# Minibinder replacements against a Bacteroidales antitoxin domain

The target was the toxin-antitoxin system antitoxin component domain protein from Bacteroidales.

Target sequence: MLTSEERKALVAYRIEKAKAVLVEARDNARLGHWSLVGNRLYYAVYHMAQALLLDKGLSAKTHAGLFIL

Starting binder: EEEEEEEEEEAEEELKILKLILKSFKELKKEAKEIFSAHDKDPTASDAERKRVGEAEKTIEKMFKILLKIAKELMKELEEEEEEEEEEEEEE

Co-folded model of the target and the binder:
């Protein structure tokens, strides 16, 4: 079970990971490795999607807390 | 008393995190567009390579549209929820 603070840290981690993977995509573009560019960009978007899903889980937990009361 | 203030602070921080995610999405989209534009200008690309990159570009564009729409809907819900709570607390 994840706390709010743990979810915020994972969101930040996913954003930083997405940025790192984007740098890899740009490097592969400079090398002309275009199939790898697509793969790296997909993975960067995947990490951003994970960040959004983690943040949505935080929002849903807040709503659930209100309903329980 | 402090619990009510903490909930309001959590909602504000969640909105801030959503704004950061949206900004990061927009930056990522811009960078991807620049990379794909550089590929379009490469005269040495084979037809098969152009097709693969074009398919990847379409997939990535679709993912961006879906994720951006979800993030905007979440921000709108949080803003509407805050307005409704304030109005309902003061209405009879």
């Amino acid at each position: 079970m994840l706390t709010s603070e743990e979810r915020k840290a994972l969101v930040a981690y996913r954003i930083e990971k997405a940025k790192a993977v984007l740098v890899e995509a740009r490097d592969n573009a400079r090398l002309g490795h275009w199939s790898l560019v697509g793969n790296r960009l997909y993975y960067a978007v995947y990490h951003m999607a994970q960040a959004l899903l983690l943040d949505k889980g935080l929002s849903a937990k807040t709503h659930a807390g209100l309903f329980i009361l | 008393e402090e619990e009510e203030e903490e909930e309001e602070e959590e909602a504000e921080e969640e909105l801030k995190i959503l704004k950061l995610i949206l900004k990061s999405f927009k930056e990522l989209k811009k960078e991807a567009k620049e990379i794909f534009s550089a590929h379009d200008k490469d005269p040495t690309a084979s037809d098969a390579e152009r097709k693969r990159v074009g398919e990847a570009e379409k997939t990535i564009e679709k993912m961006f549209k879906i994720l951006l729409k979800i993030a905007k809907e979440l921000m709108k819900e949080l803003e509407e929820e805050e307005e409704e709570e304030e109005e309902e607390e003061e209405e009879e």

Nothing was measured in a laboratory: the structures were predicted, and each effect was judged from the model's assessment of the interface.

## E14D + S24R + F25Y + E31K

This mutant was disfavored by the calculation, and the starting design remained the running best. The model could not place it reliably. Originally, binder S24 and F25 lay against target M48, E14 sat near the like-charged target D55, and E31 formed a salt bridge with target R26. Lysine at 31 would face a charge of its own sign, and arginine at 24 would crowd a greasy methionine. Either could have hurt, but neither was isolated.

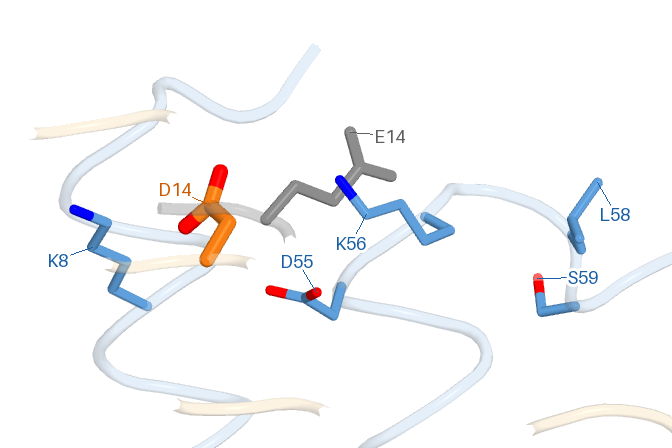
Binder E14D near target K8, D55 and S59, with the old side chain gray, the new one orange and target residues blue. The close-ups each come from a single predicted structure, whose polar contacts are dashed; some don't hold up in repeat predictions, and the text doesn't count them.

## L28R + E34P + E49Q

The mutant underperformed in silico and was discarded. Its binding position was too uncertain to read. Binder L28 had nestled among target L22, A44 and V45, a nonpolar patch ill suited to arginine. Proline at 34 removed a salt-bridge partner for target R26 and may have distorted the first helix, while E49Q neutralized a side chain beside target W34. The blame could not be apportioned.

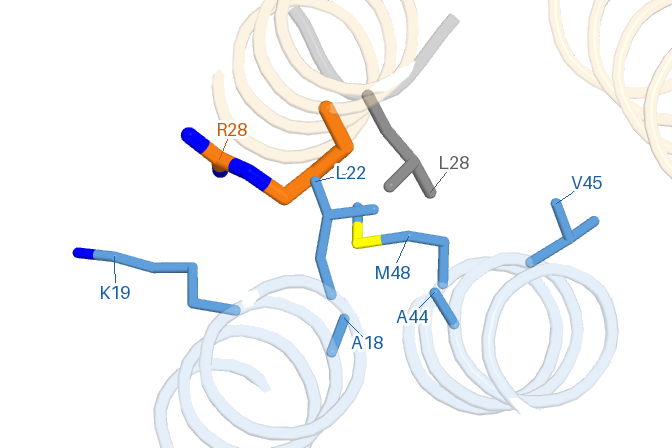
Binder L28R with target L22, A44, V45 and M48.

## E31L

E31L alone made the binder less likely to bind, by the model, and was not kept. Again, no dependable arrangement of the complex emerged. The glutamate had rested against target L22 while pairing with target R26. Leucine could supply the nonpolar contact but not the polar one, suggesting that R26 needed a polar partner here.

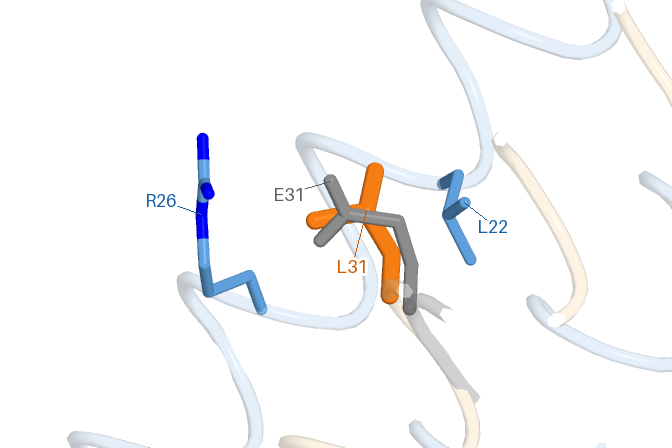
Binder E31L beside target L22 and R26.

## L74E

L74E was predicted to be advantageous and became the running best. Like the leucine, the glutamate in the second helix leaned on target K56, but it also brought negative charge close to target D55. Elsewhere, binder I35 gained contact with target L41, while binder E34 lost its salt bridge to target R26 and binder E81 its hydrogen bond to target H63. A polar residue may suit this charged surface, though the contacts did not explain the gain.

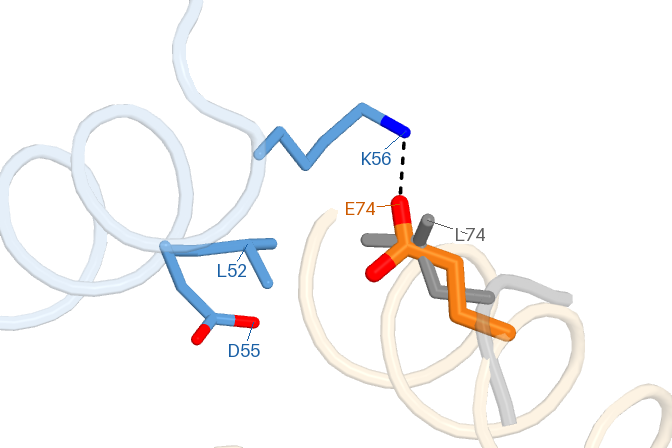
Binder L74E near target L52, D55 and K56.

## E3A + H39A + I60V + I70E

The calculation favored this mutant, and all four replacements were carried forward. Binder position 70 exchanged a hydrophobic contact with target L52 for a salt bridge with target K56, a plausible though unisolated source of the gain. On the binder, A39 still touched target W34, the shorter V60 kept target L41 but lost Y42, and L28 newly reached target M48. Position 3 had no lasting contact either way.

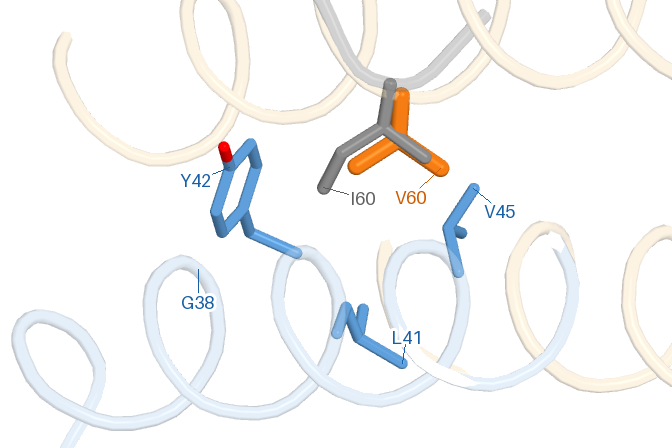
Binder I60V with target G38, L41, Y42 and V45.

## E14N + S24T + I35L

Predicted to bind more tightly, this mutant took over as the running best. Binder N14 removed a negative charge near target D55 and hydrogen-bonded to target T62. Binder T24 stayed against target M48, and L35 traded target L22 for V37 while keeping A25, R26 and L41. Binder A38 also met target W34, although L28 lost target M48 and E49 lost W34. Relief of repulsion and a better-fitting leucine were both possible explanations.

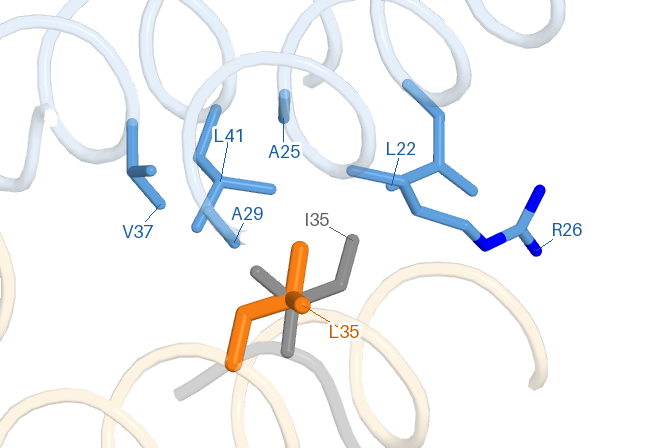
Binder I35L among target L22, A25, R26, V37 and L41.

## E6A + I17T + E85A

These replacements were predicted to be tolerated, without a gain, so none was adopted. Binder positions 6 and 85 had no persistent contact with the target before or after. At binder position 17, isoleucine had lain along target K8, whereas threonine touched target V11. Both side chains branch near the backbone, and the smaller, more polar one apparently sufficed.

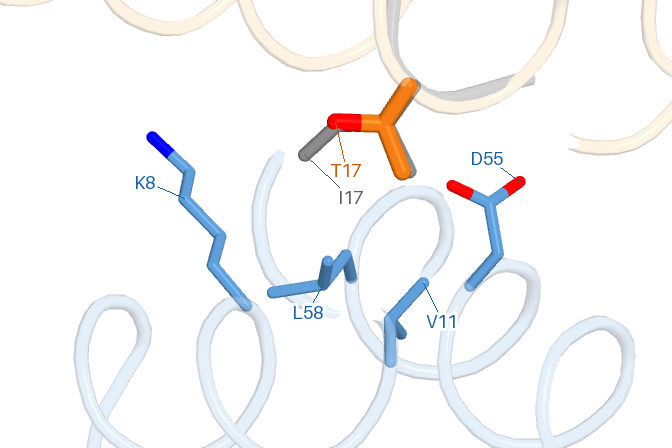
Binder I17T near target K8 and V11.

## L18V + I21L + E31H + A39S

The mutant performed about as well as the running best in silico and did not replace it. Binder V18 only grazed target D55, much as leucine had. Binder L21 kept target A51, L52 and D55 but exchanged V11 and M48 for I15. Binder S39 remained against target W34, and E70 settled against target K56.

Binder H31 retained target L22 and offered target R26 a hydrogen bond in place of the salt bridge. Set beside E31L, this suggested that a polar partner could suffice without a negative charge.

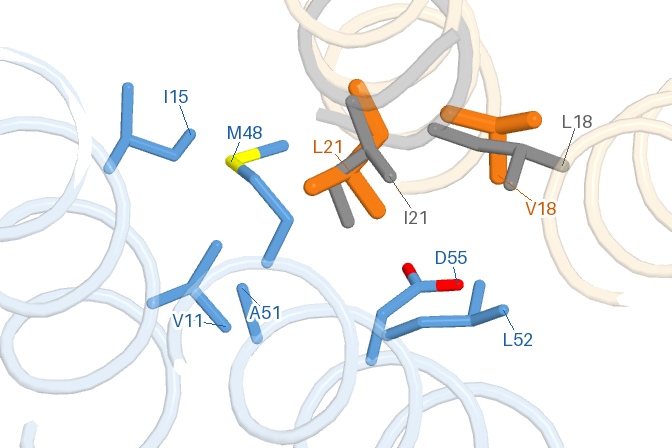
Binder I21L and L18V with target V11, I15, M48, A51, L52 and D55.

## E34I + A38M + M63D + E70T

This combination was predicted to bind more weakly and was dropped. Binder M63 had lain across target Y42 and V45, which the short, charged aspartate scarcely reached. Binder T70 touched target L52 but gave up the salt bridge to target K56, and binder I21 lost L52. Binder M38 kept the contact with target W34, while position 34 remained unengaged. The lost hydrophobic contact and the lost charge pair were both reasonable suspects.

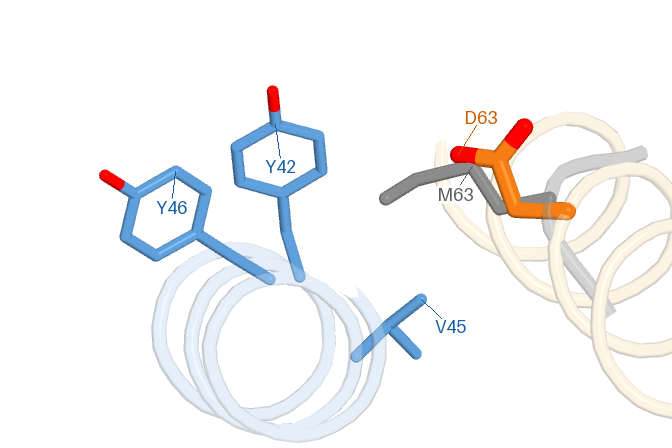
Binder M63D opposite target Y42, V45 and Y46.

## A56Q + E81F

The pair outperformed the running best in silico, and both replacements were retained. Binder A56 had touched only target G38. The longer glutamine kept that contact, reached target S35 and hydrogen-bonded to its backbone. Nearby, binder F36 met target G38, and binder E49 regained target W34, with a hydrogen bond to its backbone. Binder F81 lost the glutamate's faint contact with target H63. The contacts pointed toward Q56 as the contributor, but it was not tested alone.

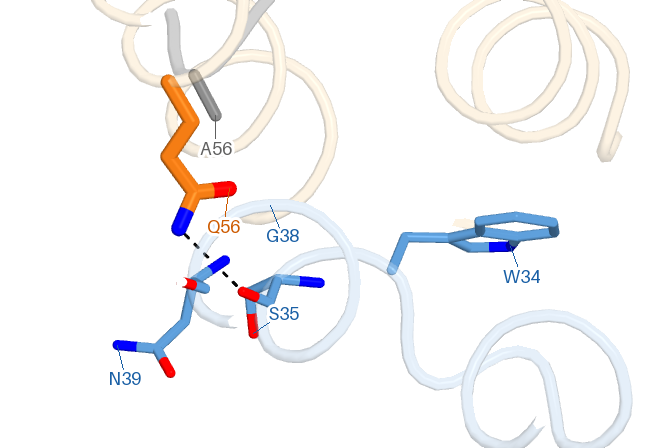
Binder A56Q with target W34, S35, G38 and N39.

## I17T + E27L + K58R

The calculation was indifferent to this mutant, and the running best stood. Binder I17 now touched both target K8 and V11, and threonine kept only V11. Binder positions 27 and 58 had no stable contact in either form, which probably explained why even exchanging a charge for leucine passed unnoticed.

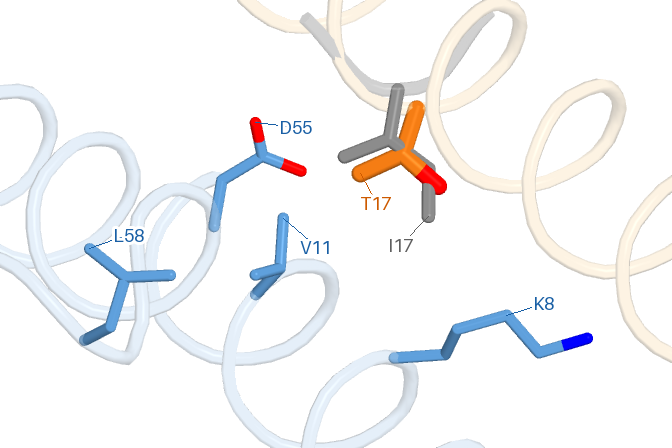
Binder I17T beside target K8 and V11.

## I17T + L35F

Together these replacements were predicted to be damaging, and neither was kept. Binder T17 again held target V11 without K8, and binder E13 also lost its nonpolar contact with K8. Binder F35 retained the leucine's neighbors, target A25, R26, V37 and L41, and added A29. Since I17T had been tolerated in other combinations, the bulky ring was the likelier cause. It may have fitted poorly despite its wider reach.

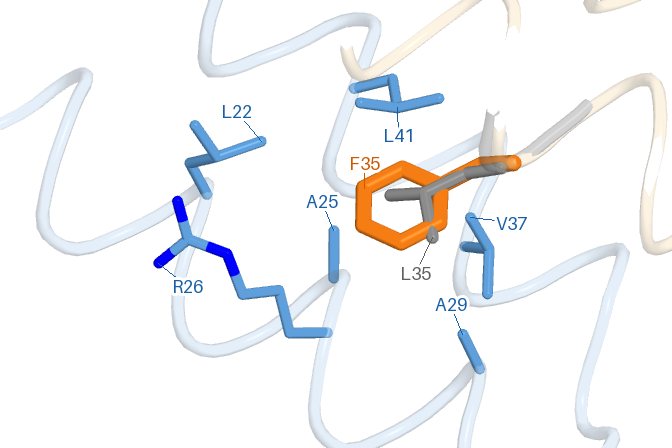
Binder L35F among target A25, R26, A29, V37 and L41.

## A11L + E85A

By the model, this mutant was about as likely to bind as the running best, and it was set aside. Binder L11 just brushed target T62, with which alanine had no regular contact, and position 85 stayed unengaged. Binder N14 recovered a hydrogen bond to T62 that had lapsed in the running best, and binder F81 met target H63. These peripheral additions brought no evident benefit.

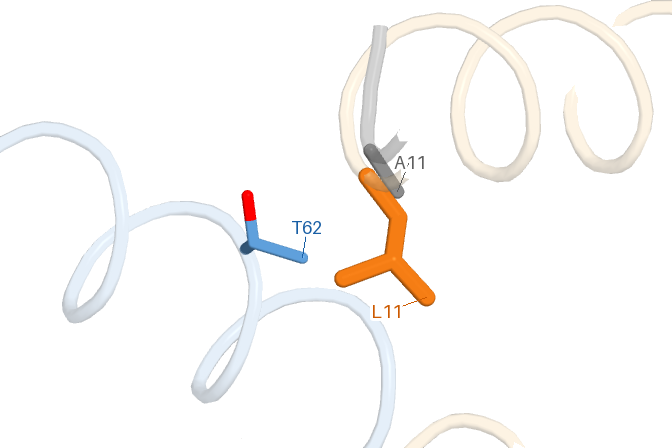
Binder A11L next to target T62.

## E85A

On its own, E85A was predicted to be neutral and was not carried forward. Neither side chain, near the end of the binder's second helix, made lasting contact with the target, so removing the charge probably disturbed little.

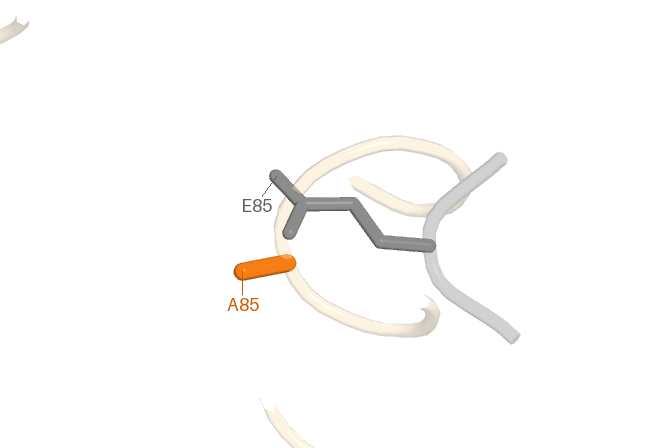
Binder E85A, with the old binder laid onto the new pose and no target residue close enough to draw.

## N14D + A38M + Q56K + M63D

The calculation disfavored this mutant, leaving the running best unchanged. Binder D14 restored negative charge near target D55. Binder K56 kept target G38 but lost the contact and backbone hydrogen bond with target S35. Binder D63 again hardly met target Y42 and V45, while M38 stayed against target W34. Elsewhere on the binder, F36 lost target G38 and V53 lost target S35, although E34 regained its salt bridge with target R26.

A38M and M63D had now appeared together in two disfavored mutants. The contacts implicated M63D more, but the two were never separated.

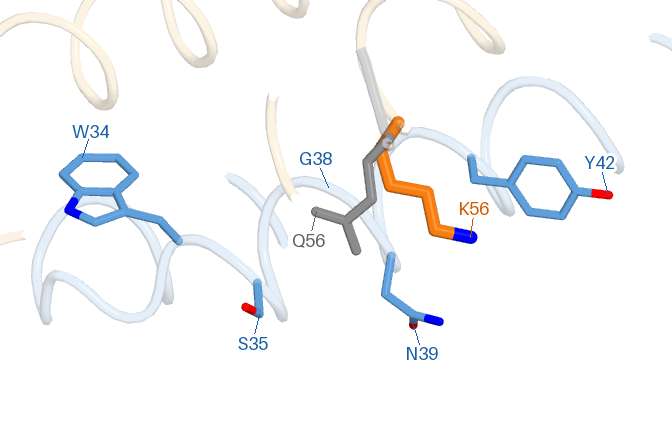
Binder Q56K with target W34, S35, G38 and Y42.

## E77D

E77D was predicted to be tolerated but offered no advantage, so the glutamate stayed. It had only skimmed target H63, and the shorter aspartate lost that touch. Binder L78 met H63 instead, and binder N14 hydrogen-bonded to target T62. This edge of the interface seemed to matter little.

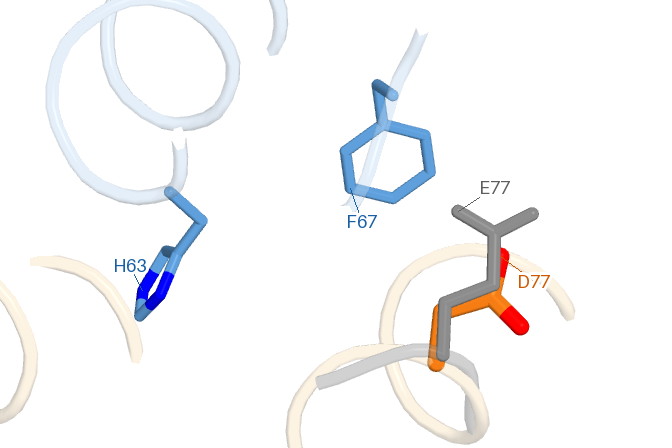
Binder E77D near target H63 and F67.

## A11L + A32S

This mutant matched the running best in silico and was not adopted. Binder S32 lay against target L41 as alanine had, suggesting room for a small hydroxyl group. Binder L11 rested against target T62, N14 hydrogen-bonded to the same residue, and E10 formed a salt bridge with target K8. Once more, extra peripheral contacts did not improve the prediction.

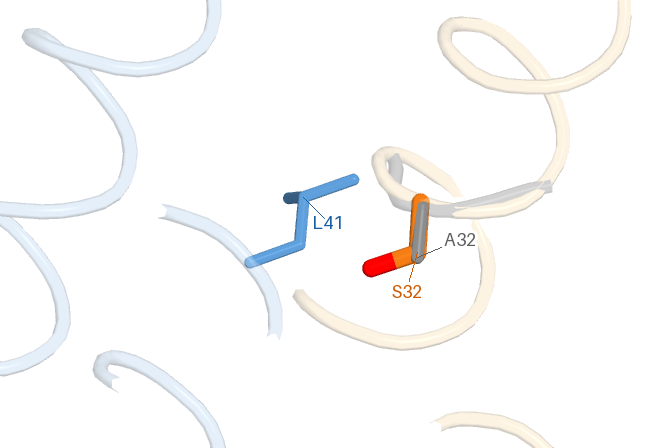
Binder A32S against target L41.

## The overall best design

The overall best carried E3A + E14N + S24T + I35L + H39A + A56Q + I60V + I70E + L74E + E81F. It far outperformed the starting design in silico, and its interface was predicted with confidence.

Final binder: EEAEEEEEEEAEENLKILKLILKTFKELKKEAKELFSAADKDPTASDAERKRVGEQEKTVEKMFKILLKEAKEEMKELEEFEEEEEEEEEEE

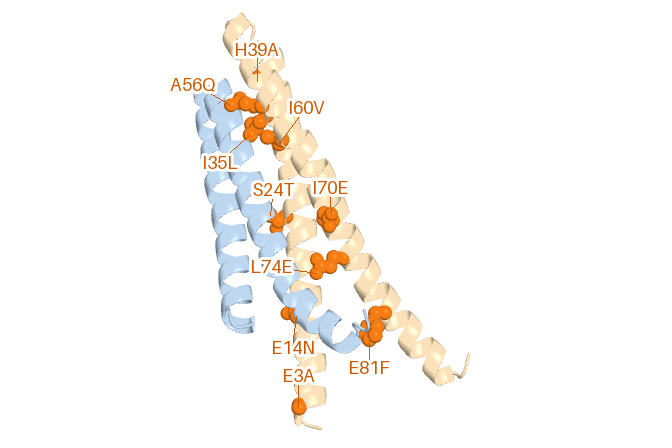
The final complex, with the target pale blue, the binder pale orange and side chains that differ from the start as orange spheres.

## What the predictions favored for this target

The favored binder laid two helices over a largely hydrophobic surface. In the first, I21, T24, F25, L28 and L35 covered target V11, I15, L22, L41, V45, M48 and L52. In the second, V60, M63, F64, L67 and A71 covered target Y42, V45, A49 and L52. The predictions favored keeping this core mostly nonpolar, with leucine at binder position 35 and small residues at 32, 38 and 39.

Around the core, the favored designs had polar partners: glutamate or histidine at binder position 31 for target R26, glutamine at 56 for the backbone of target S35, and glutamate at 70 for target K56. They also had a neutral residue at 14, near target D55. Glutamate at 74 was favored on its own, despite lying near that same aspartate.

The clearest replacement to avoid was leucine at binder position 31. Charges at 24, 28 or 63, proline at 34, phenylalanine at 35 and lysine at 56 were also suspect, though each was disfavored only in combination. Changes at peripheral binder positions such as 11, 77 and 85 made little predicted difference.